# Substitutions in a nanobody against an NTF2 family protein

The most distinctive residue of this site is a glutamate, a charged side chain set on a strand amid aromatic and aliphatic neighbours. The target is a nuclear transport factor 2 family protein from the Terrabacteria group, possibly just one domain of it.

Target sequence: MAASERRRIARESYLAFAAGGRSFFEERLGEGFSFSSPADPQLDRDGWFERCWPAAGRGQEFEFVRLLETGDEVIVTYEIRRPDGSGARNTEVLTFDDEDMFVSTEVYFGWELT

Starting nanobody: EVQLVESGGGLVQAGGSLRLSCAASGRTLSTYIMGWFRQAPGKERTFVARIKWSDGNTYYADSVKGRFTISRDNAKNTVYLQMNSLKPEDTAIYYCAARRLGDPYSPYAYWGQGTQVTVSS

In silico complex, binder last:
Amino acid sequence: MAASERRRIARESYLAFAAGGRSFFEERLGEGFSFSSPADPQLDRDGWFERCWPAAGRGQEFEFVRLLETGDEVIVTYEIRRPDGSGARNTEVLTFDDEDMFVSTEVYFGWELT
Amino acid sequence: EVQLVESGGGLVQAGGSLRLSCAASGRTLSTYIMGWFRQAPGKERTFVARIKWSDGNTYYADSVKGRFTISRDNAKNTVYLQMNSLKPEDTAIYYCAARRLGDPYSPYAYWGQGTQVTVSS
């Protein structure tokens, strides 16, 4: 099993998002990738690039609170901060296939940071 | 979705003041950050100020601190930008924008049409 590898890939995905590293996602999001959040309850891979990718590479900073691997999932709690002085603590559940491609992301909004 | 309409732009002499308004419609903004951006001729759009709808917390770009004040009227679903001590370098199209608070994947996705502010020397 690629347990420590999935945790590394999960961490890298947030750093790549912040850096605007689109190739990371073009390589790692599976064809059947699905994304769910309170704002966008059901997106496929193309939908994620259309709706979510525009937020990438905007100077946001991630600080990881926890990265917990269980089976084919990694549970990530992070604090994000943005150049407009705002921030949030959220949790996401990232699911991987046997080739360590992203199968899905579920986003759970937490609370805003002061 | 959210629709945003700016007003209050115009021509003003340096040292003068203008008040921009941004009326929001379509939904309650309680989970949104409302912001003002500006775009000078030939330049990229840049951040000016934002306000969290829920608690009124504000944040300003360094270039406008002390001169501009962002505020909101919860009952009218309207955001204001009071611009004082205007300088020729403040000349730009000013845009109102909104994004969801706390959503890491929500850019400023809602934009008004823009209102021109011209500051003559």
């Amino acid at each position: 099993m690629a347990a420590s590898e999935r945790r590394r890939i999960a961490r890298e995905s947030y750093l790549a998002f912040a850096a605007g590293g689109r190739s990371f996602f073009e390589e790692r999001l599976g064809e059947g990738f699905s994304f769910s959040s309170p704002a966008d309850p059901q997106l496929d891979r193309d939908g994620w690039f259309e709706r979510c990718w525009p937020a990438a590479g905007r100077g946001q900073e991630f600080e990881f609170v926890r990265l917990l691997e269980t089976g084919d999932e990694v549970i990530v709690t992070y604090e994000i901060r943005r150049p407009d002085g705002s921030g949030a603590r959220n949790t996401e559940v990232l699911t991987f296939d046997d080739e360590d491609m992203f199968v899905s992301t579920e986003v759970y909004f937490g609370w805003e940071l002061t | 979705e959210v629709q945003l309409v700016e007003s209050g732009g115009g021509l003003v002499q340096a040292g003068g003041s203008l008040r921009l308004s941004c009326a929001a419609s379509g939904r309650t903004l309680s989970t949104y950050i409302m912001g003002w951006f500006r775009q000078a001729p030939g330049k990229e759009r840049t951040f000016v100020a934002r306000i969290k709808w829920s608690d009124g917390n504000t944040y300003y770009a360094d270039s406008v601190k002390g001169r501009f004040t962002i505020s909101r009227d919860n009952a009218k679903n309207t955001v204001y930008l009071q611009m004082n001590s205007l300088k020729p370098e403040d000349t730009a199209i000013y845009y109102c924008a909104a994004r969801r608070l706390g959503d890491p994947y929500s850019p400023y996705a809602y934009w008004g049409q823009g209102t021109q502010v011209t500051v003559s020397s």

All structures and binding changes here are a computer model's predictions, not observations. Numbering is sequential along each chain, with no antibody scheme. Each mutant is built on and compared with the incumbent, the best design so far.

## Y59W, L101F and Y105A

The predicted effect of Y59W, L101F and Y105A is strongly negative. In the starting binder, CDR2 Tyr59 rests on target Asp84 and Gly85, and CDR3 Leu101 on Glu112. CDR3 Tyr105 lies against target Phe17, Phe35, Cys52 and Val107 and hydrogen-bonds to that glutamate, Glu92. The mutant cannot be placed reliably, so the lost ring is only a suspect.

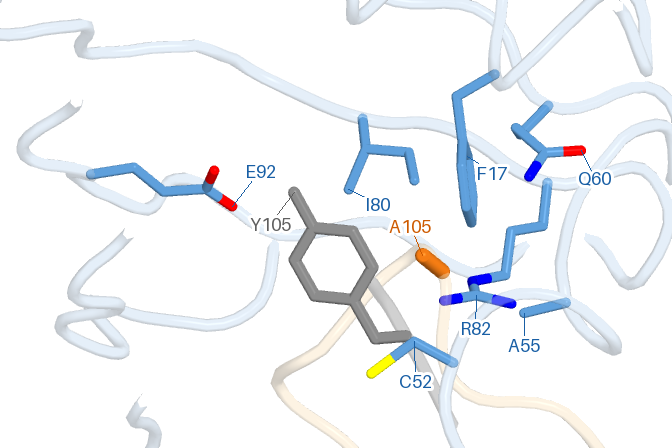
Y105A, overlaid on the earlier pose near target Phe17, Cys52 and Glu92, with the old side chain gray, the new one orange and target residues blue. Throughout, dashed lines are the polar contacts of just the one model drawn; some don't hold up in repeat predictions, and the text doesn't count them.

## S54L and Y105R

S54L with Y105R is expected to reduce affinity. Binder Ser54, in CDR2, has no stable contact to lose. Arginine could in principle pair with target Glu92, but no dependable binding mode emerges.

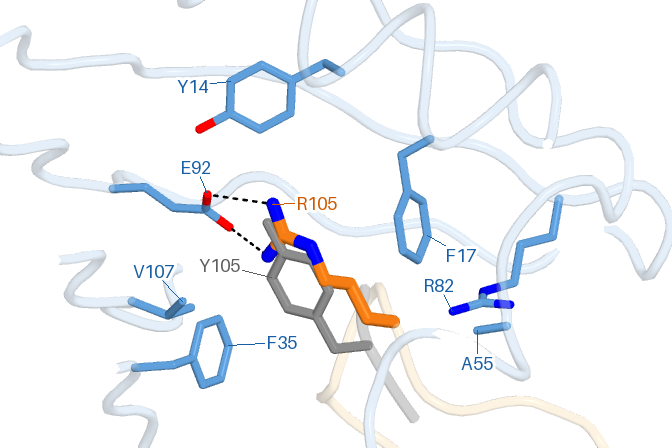
Y105R with target Phe17, Phe35 and Glu92.

## R50N, L101S and Y105K

Combining R50N, L101S and Y105K sharply lowers predicted affinity. The binder gives up Tyr105, Leu101 and CDR2 Arg50, which hydrogen-bonds to the backbone of target Asp84 and Gly85. Where the replacements sit is uncertain.

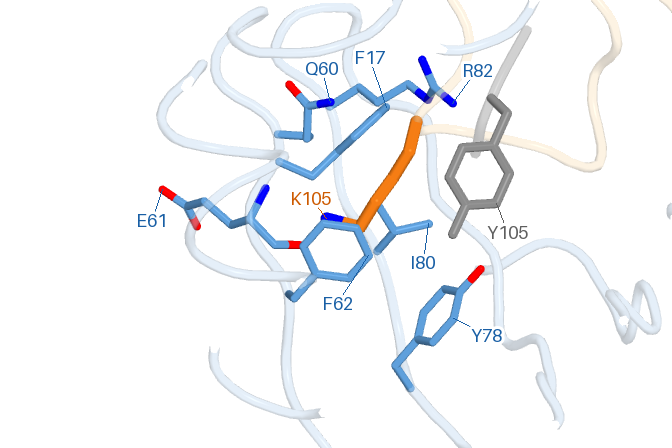
Y105K, overlaid on the earlier pose near target Phe17, Phe62 and Tyr78.

## P104F and Y105Q

For P104F with Y105Q, the predicted effect is very negative. The incumbent's CDR3 Pro104 touches target Tyr78 and Phe109, and its backbone bonds to Arg82. Replacing both the rigid proline and the adjacent ring may unsettle the loop, and the modelled complex is unreliable.

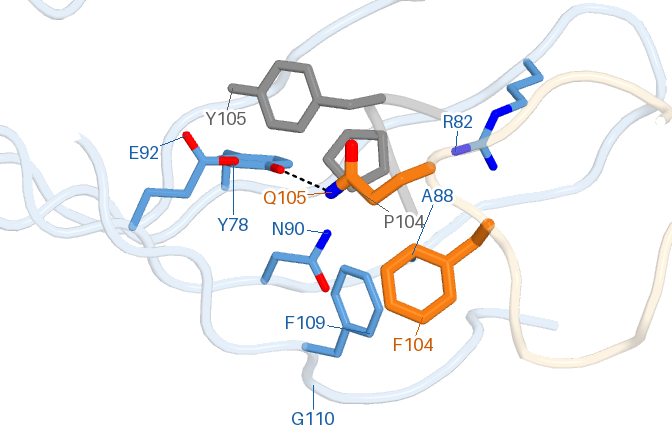
P104F and Y105Q with target Tyr78, Glu92 and Phe109.

## I33Y and Y105L

I33Y plus Y105L is expected to reduce affinity. CDR1 Ile33 only grazes target Asp84 and Ser86. Leucine keeps binder position 105 hydrophobic but cannot hydrogen-bond to target Glu92. No trustworthy placement is found, and the starting design remains the incumbent.

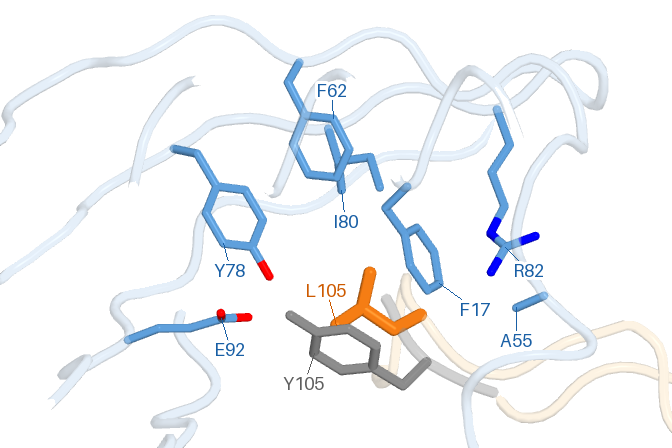
Y105L with target Phe17, Tyr78 and Glu92.

## G102L and P107F

The predicted effect of G102L and P107F, both in CDR3, is positive. Binder Leu102 keeps glycine's backbone hydrogen bond to target Asn90 and adds contacts with Phe109, Trp111 and Glu112. Binder Phe107 lies against target Ala55 and Arg58, where proline met Pro54 and Ala55. Extra nonpolar contact plausibly explains the gain, and both substitutions carry forward.

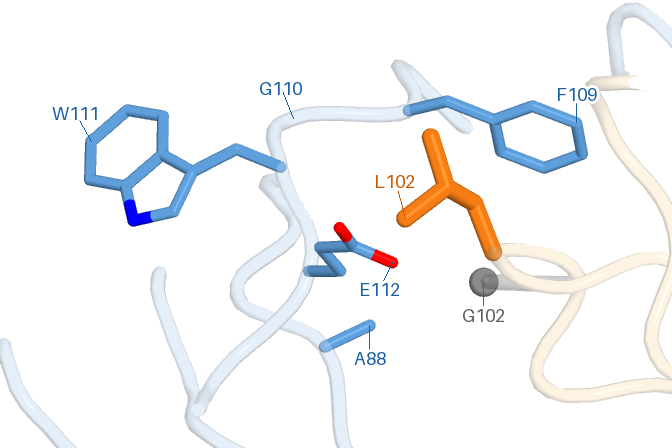
G102L with target Phe109, Trp111 and Glu112.

## R99S and Y105W

R99S and Y105W together lower predicted affinity. CDR3 Arg99 forms a salt bridge with target Asp84 and a hydrogen bond with Ser86, though it sits near the like-charged Arg82. Serine merely brushes Arg82. Binder Trp105 keeps tyrosine's contacts and adds target Tyr14, so the larger ring can be accommodated, and the cause of the drop stays open.

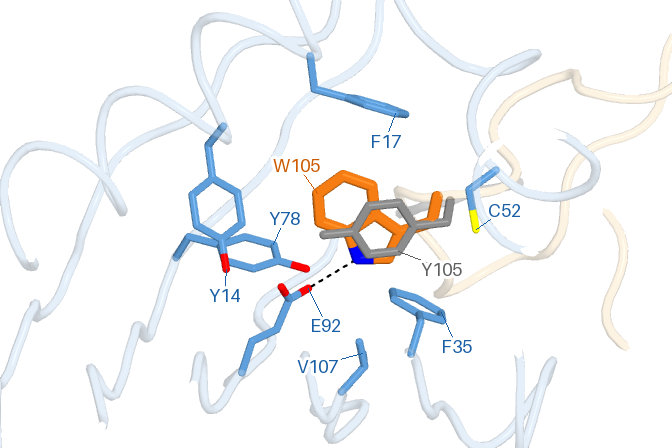
Y105W with target Tyr14, Phe17, Phe35 and Glu92.

## R50N, Y59K and F107D

The predicted effect of R50N, Y59K and F107D is negative. Binder Asn50 bonds to target Asp84 but not Gly85, and Lys59 also loses Gly85. Binder Asp107 gains a salt bridge to target Arg58 while losing Ala55. That ion pair may not repay the lost packing.

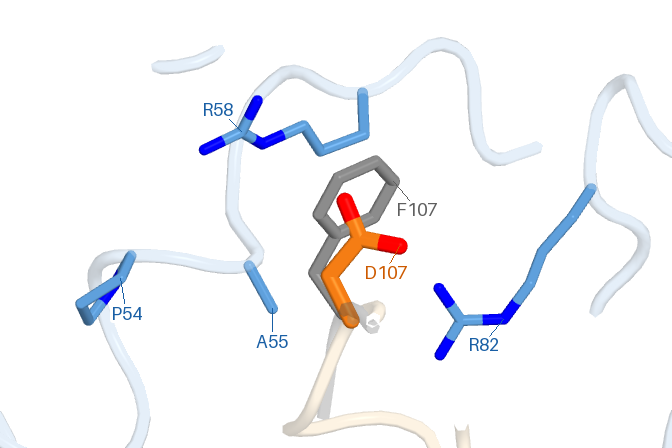
F107D with target Ala55 and Arg58.

## K52D, Y59Q and L101F

K52D, Y59Q and L101F are expected to reduce affinity greatly. CDR2 Lys52 forms a salt bridge with target Glu112 and bonds to the Leu113 backbone, whereas aspartate puts two acids together, probably at a cost. Binder Gln59 keeps target Gly85 but loses Asp84, and Phe101 still touches Glu112.

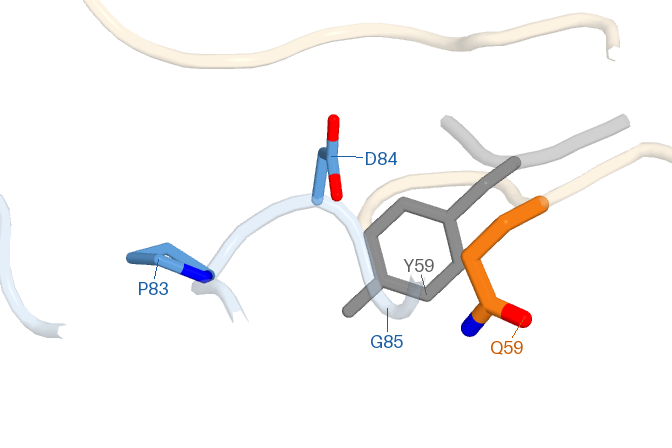
Y59Q with target Asp84 and Gly85.

## R99Y and P104D

R99Y with P104D leaves predicted affinity about unchanged, and neither is kept. Binder Tyr99 hydrogen-bonds to target Asp84 and Ser86 without repelling Arg82. Binder Asp104 pairs with that arginine and bonds to Tyr78 and Asn90. The lost Asp84 salt bridge and the cost of stripping water from aspartate may offset these gains.

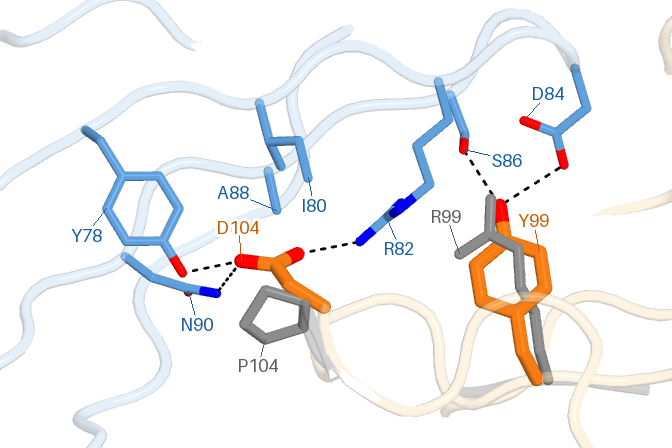
R99Y and P104D with target Tyr78, Arg82, Asp84 and Asn90.

## Y105W and F107M

Predicted affinity falls steeply with Y105W and F107M. Two of the binder's contacting rings change at once, and this time the tryptophan-bearing loop has no convincing placement, leaving no new contacts to interpret.

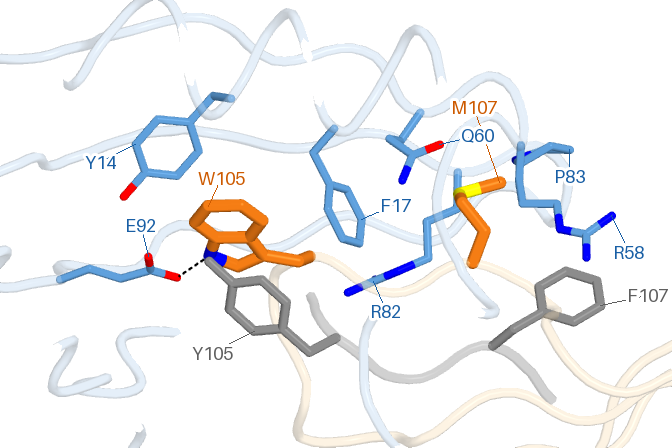
Y105W and F107M with target Phe17, Arg58 and Glu92.

## I33L and R99Q

I33L and R99Q are expected to enhance affinity. Binder Leu33 settles against target Ser86, which isoleucine only skimmed. Binder Gln99 drops arginine's bonds but also its repulsion with target Arg82, while binder Arg50 takes over the salt bridge to Asp84. Charge relief may help, although serine offered it too in a losing combination. This mutant becomes the incumbent.

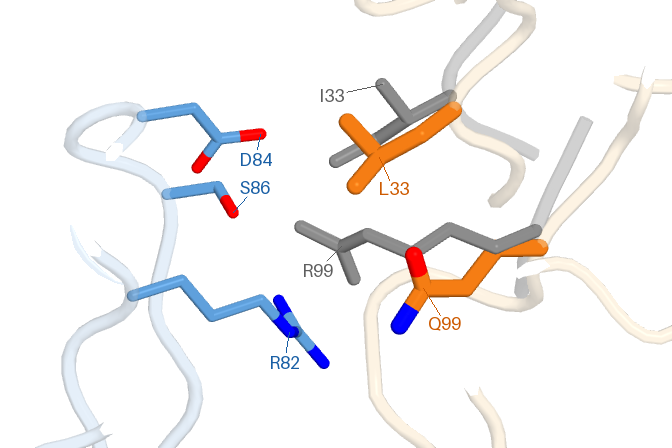
I33L and R99Q with target Arg82, Asp84 and Ser86.

## P104R, S106Q and A109S

For P104R, S106Q and A109S, all in CDR3, the predicted effect is positive. The incumbent's Pro104 makes only glancing contacts. Arginine reaches target Tyr14, Phe62, Tyr78 and Ile80, hydrogen-bonds to Tyr78 and forms a salt bridge with Glu92. Its long chain and charged tip suit an acid among rings.

Binder Tyr105 also gains target Trp48. Gln106 makes little contact and Ser109 nothing stable, so Arg104 is the likeliest contributor, though it is not tested alone. All three carry forward.

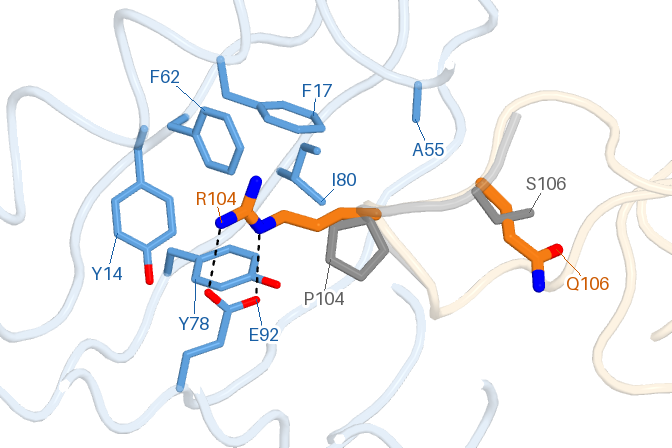
P104R and S106Q with target Tyr14, Phe62, Tyr78 and Glu92.

## S54A, L102F and D103I

A large drop in affinity is predicted for S54A, L102F and D103I. Binder Ala54 loses the hydrogen bond that serine now makes to target Glu112. Binder Phe102 leaves target Phe109, Trp111 and Glu112 for Ile80, Arg82 and Ser86, suggesting that the ring fits leucine's spot poorly. CDR3 Ile103 keeps aspartate's contact with target Phe109 and adds Val107.

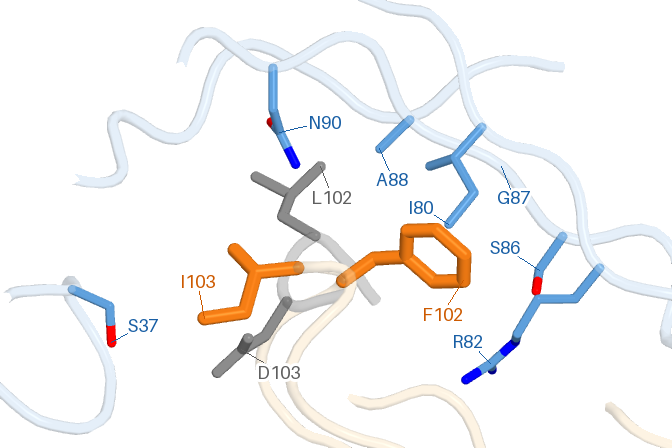
L102F and D103I with target Ile80, Arg82 and Ser86.

## K52R and Q106S

The predicted effect of K52R and Q106S is strongly negative. Binder Arg52 forms a salt bridge with target Glu112, which the incumbent's lysine hardly reaches, and Ser106 remains peripheral. These contacts do not explain the drop, but losses elsewhere might: binder Ser54 releases target Glu112, and Arg50 loses its salt bridge to Asp84.

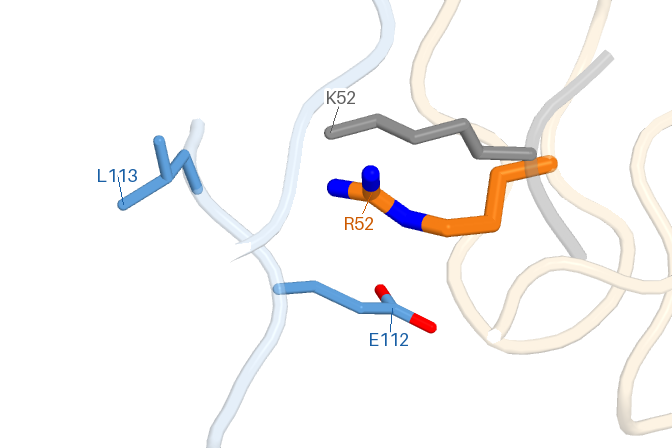
K52R with target Glu112 and Leu113.

## L102V, R104K and Y105F

L102V, R104K and Y105F are expected to reduce affinity. Binder Val102 no longer reaches target Glu112. Lys104 keeps the salt bridge to target Glu92 but loses Ile80 and the hydrogen bond to Tyr78. Phe105 retains the hydrophobic contacts but has no hydroxyl for target Glu92. These conservative changes may add up.

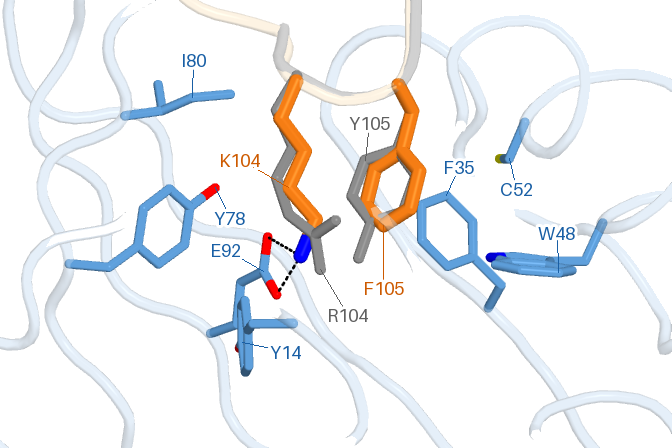
R104K and Y105F with target Tyr78, Ile80 and Glu92.

## K52D, R100G and F107W

With K52D, R100G and F107W, predicted affinity is much lower. Binder Asp52 has no lasting contact, and CDR3 Gly100 loses arginine's contact with target Ala39. Binder Trp107 adds target Arg82 to Ala55 and Arg58, but Arg104 loses its bond to target Tyr78. Glycine may loosen the loop.

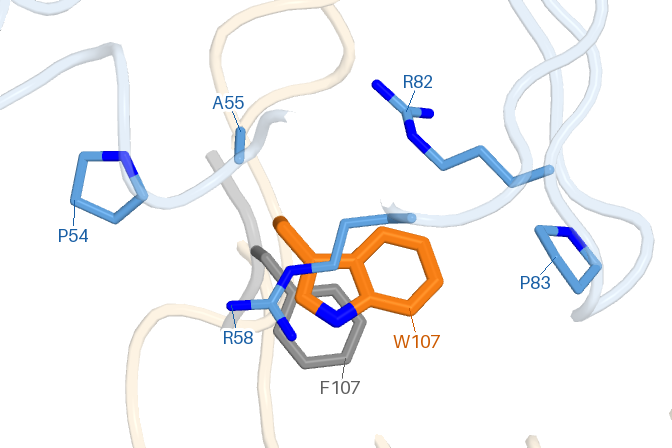
F107W with target Ala55, Arg58 and Arg82.

## What this target asks of a binder

The best design carries I33L, R99Q, G102L, P104R, S106Q, P107F and A109S. Its interface is confidently modelled, and its predicted affinity is far above the start's.

Final nanobody: EVQLVESGGGLVQAGGSLRLSCAASGRTLSTYLMGWFRQAPGKERTFVARIKWSDGNTYYADSVKGRFTISRDNAKNTVYLQMNSLKPEDTAIYYCAAQRLLDRYQFYSYWGQGTQVTVSS

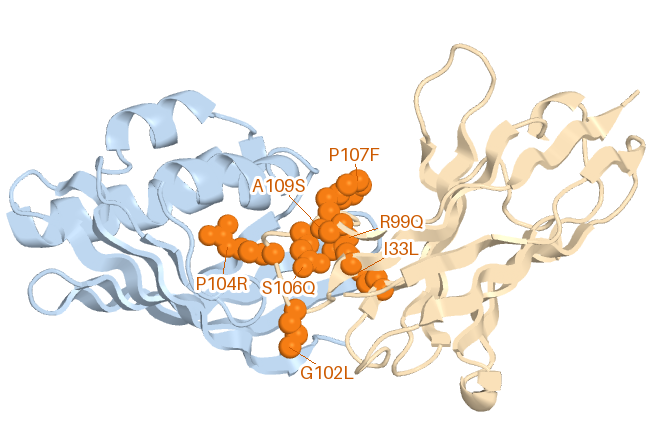
The whole final complex, with the target pale blue, the binder pale orange and the substituted side chains as orange spheres.

Since substitutions always come in groups, single-position preferences are inferences. The predictions favor an interface carried by CDR3, with binder Arg104 and Tyr105 both engaging target Glu92 while covering its hydrophobic surroundings. Every mutant that replaces Tyr105 fares worse.

Around that core, they favor leucine at binder position 102 against target Phe109 and Trp111, and phenylalanine at 107 against Ala55 and Arg58. Neutral glutamine suits position 99, near target Arg82. In CDR2, Arg50 and Tyr59 hold target Asp84, and Ser54 bonds to Glu112.

The predictions argue against an acid at binder position 52, near target Glu112, a bulky ring at 102, and any new salt bridge bought at the expense of existing packing or hydrogen bonds.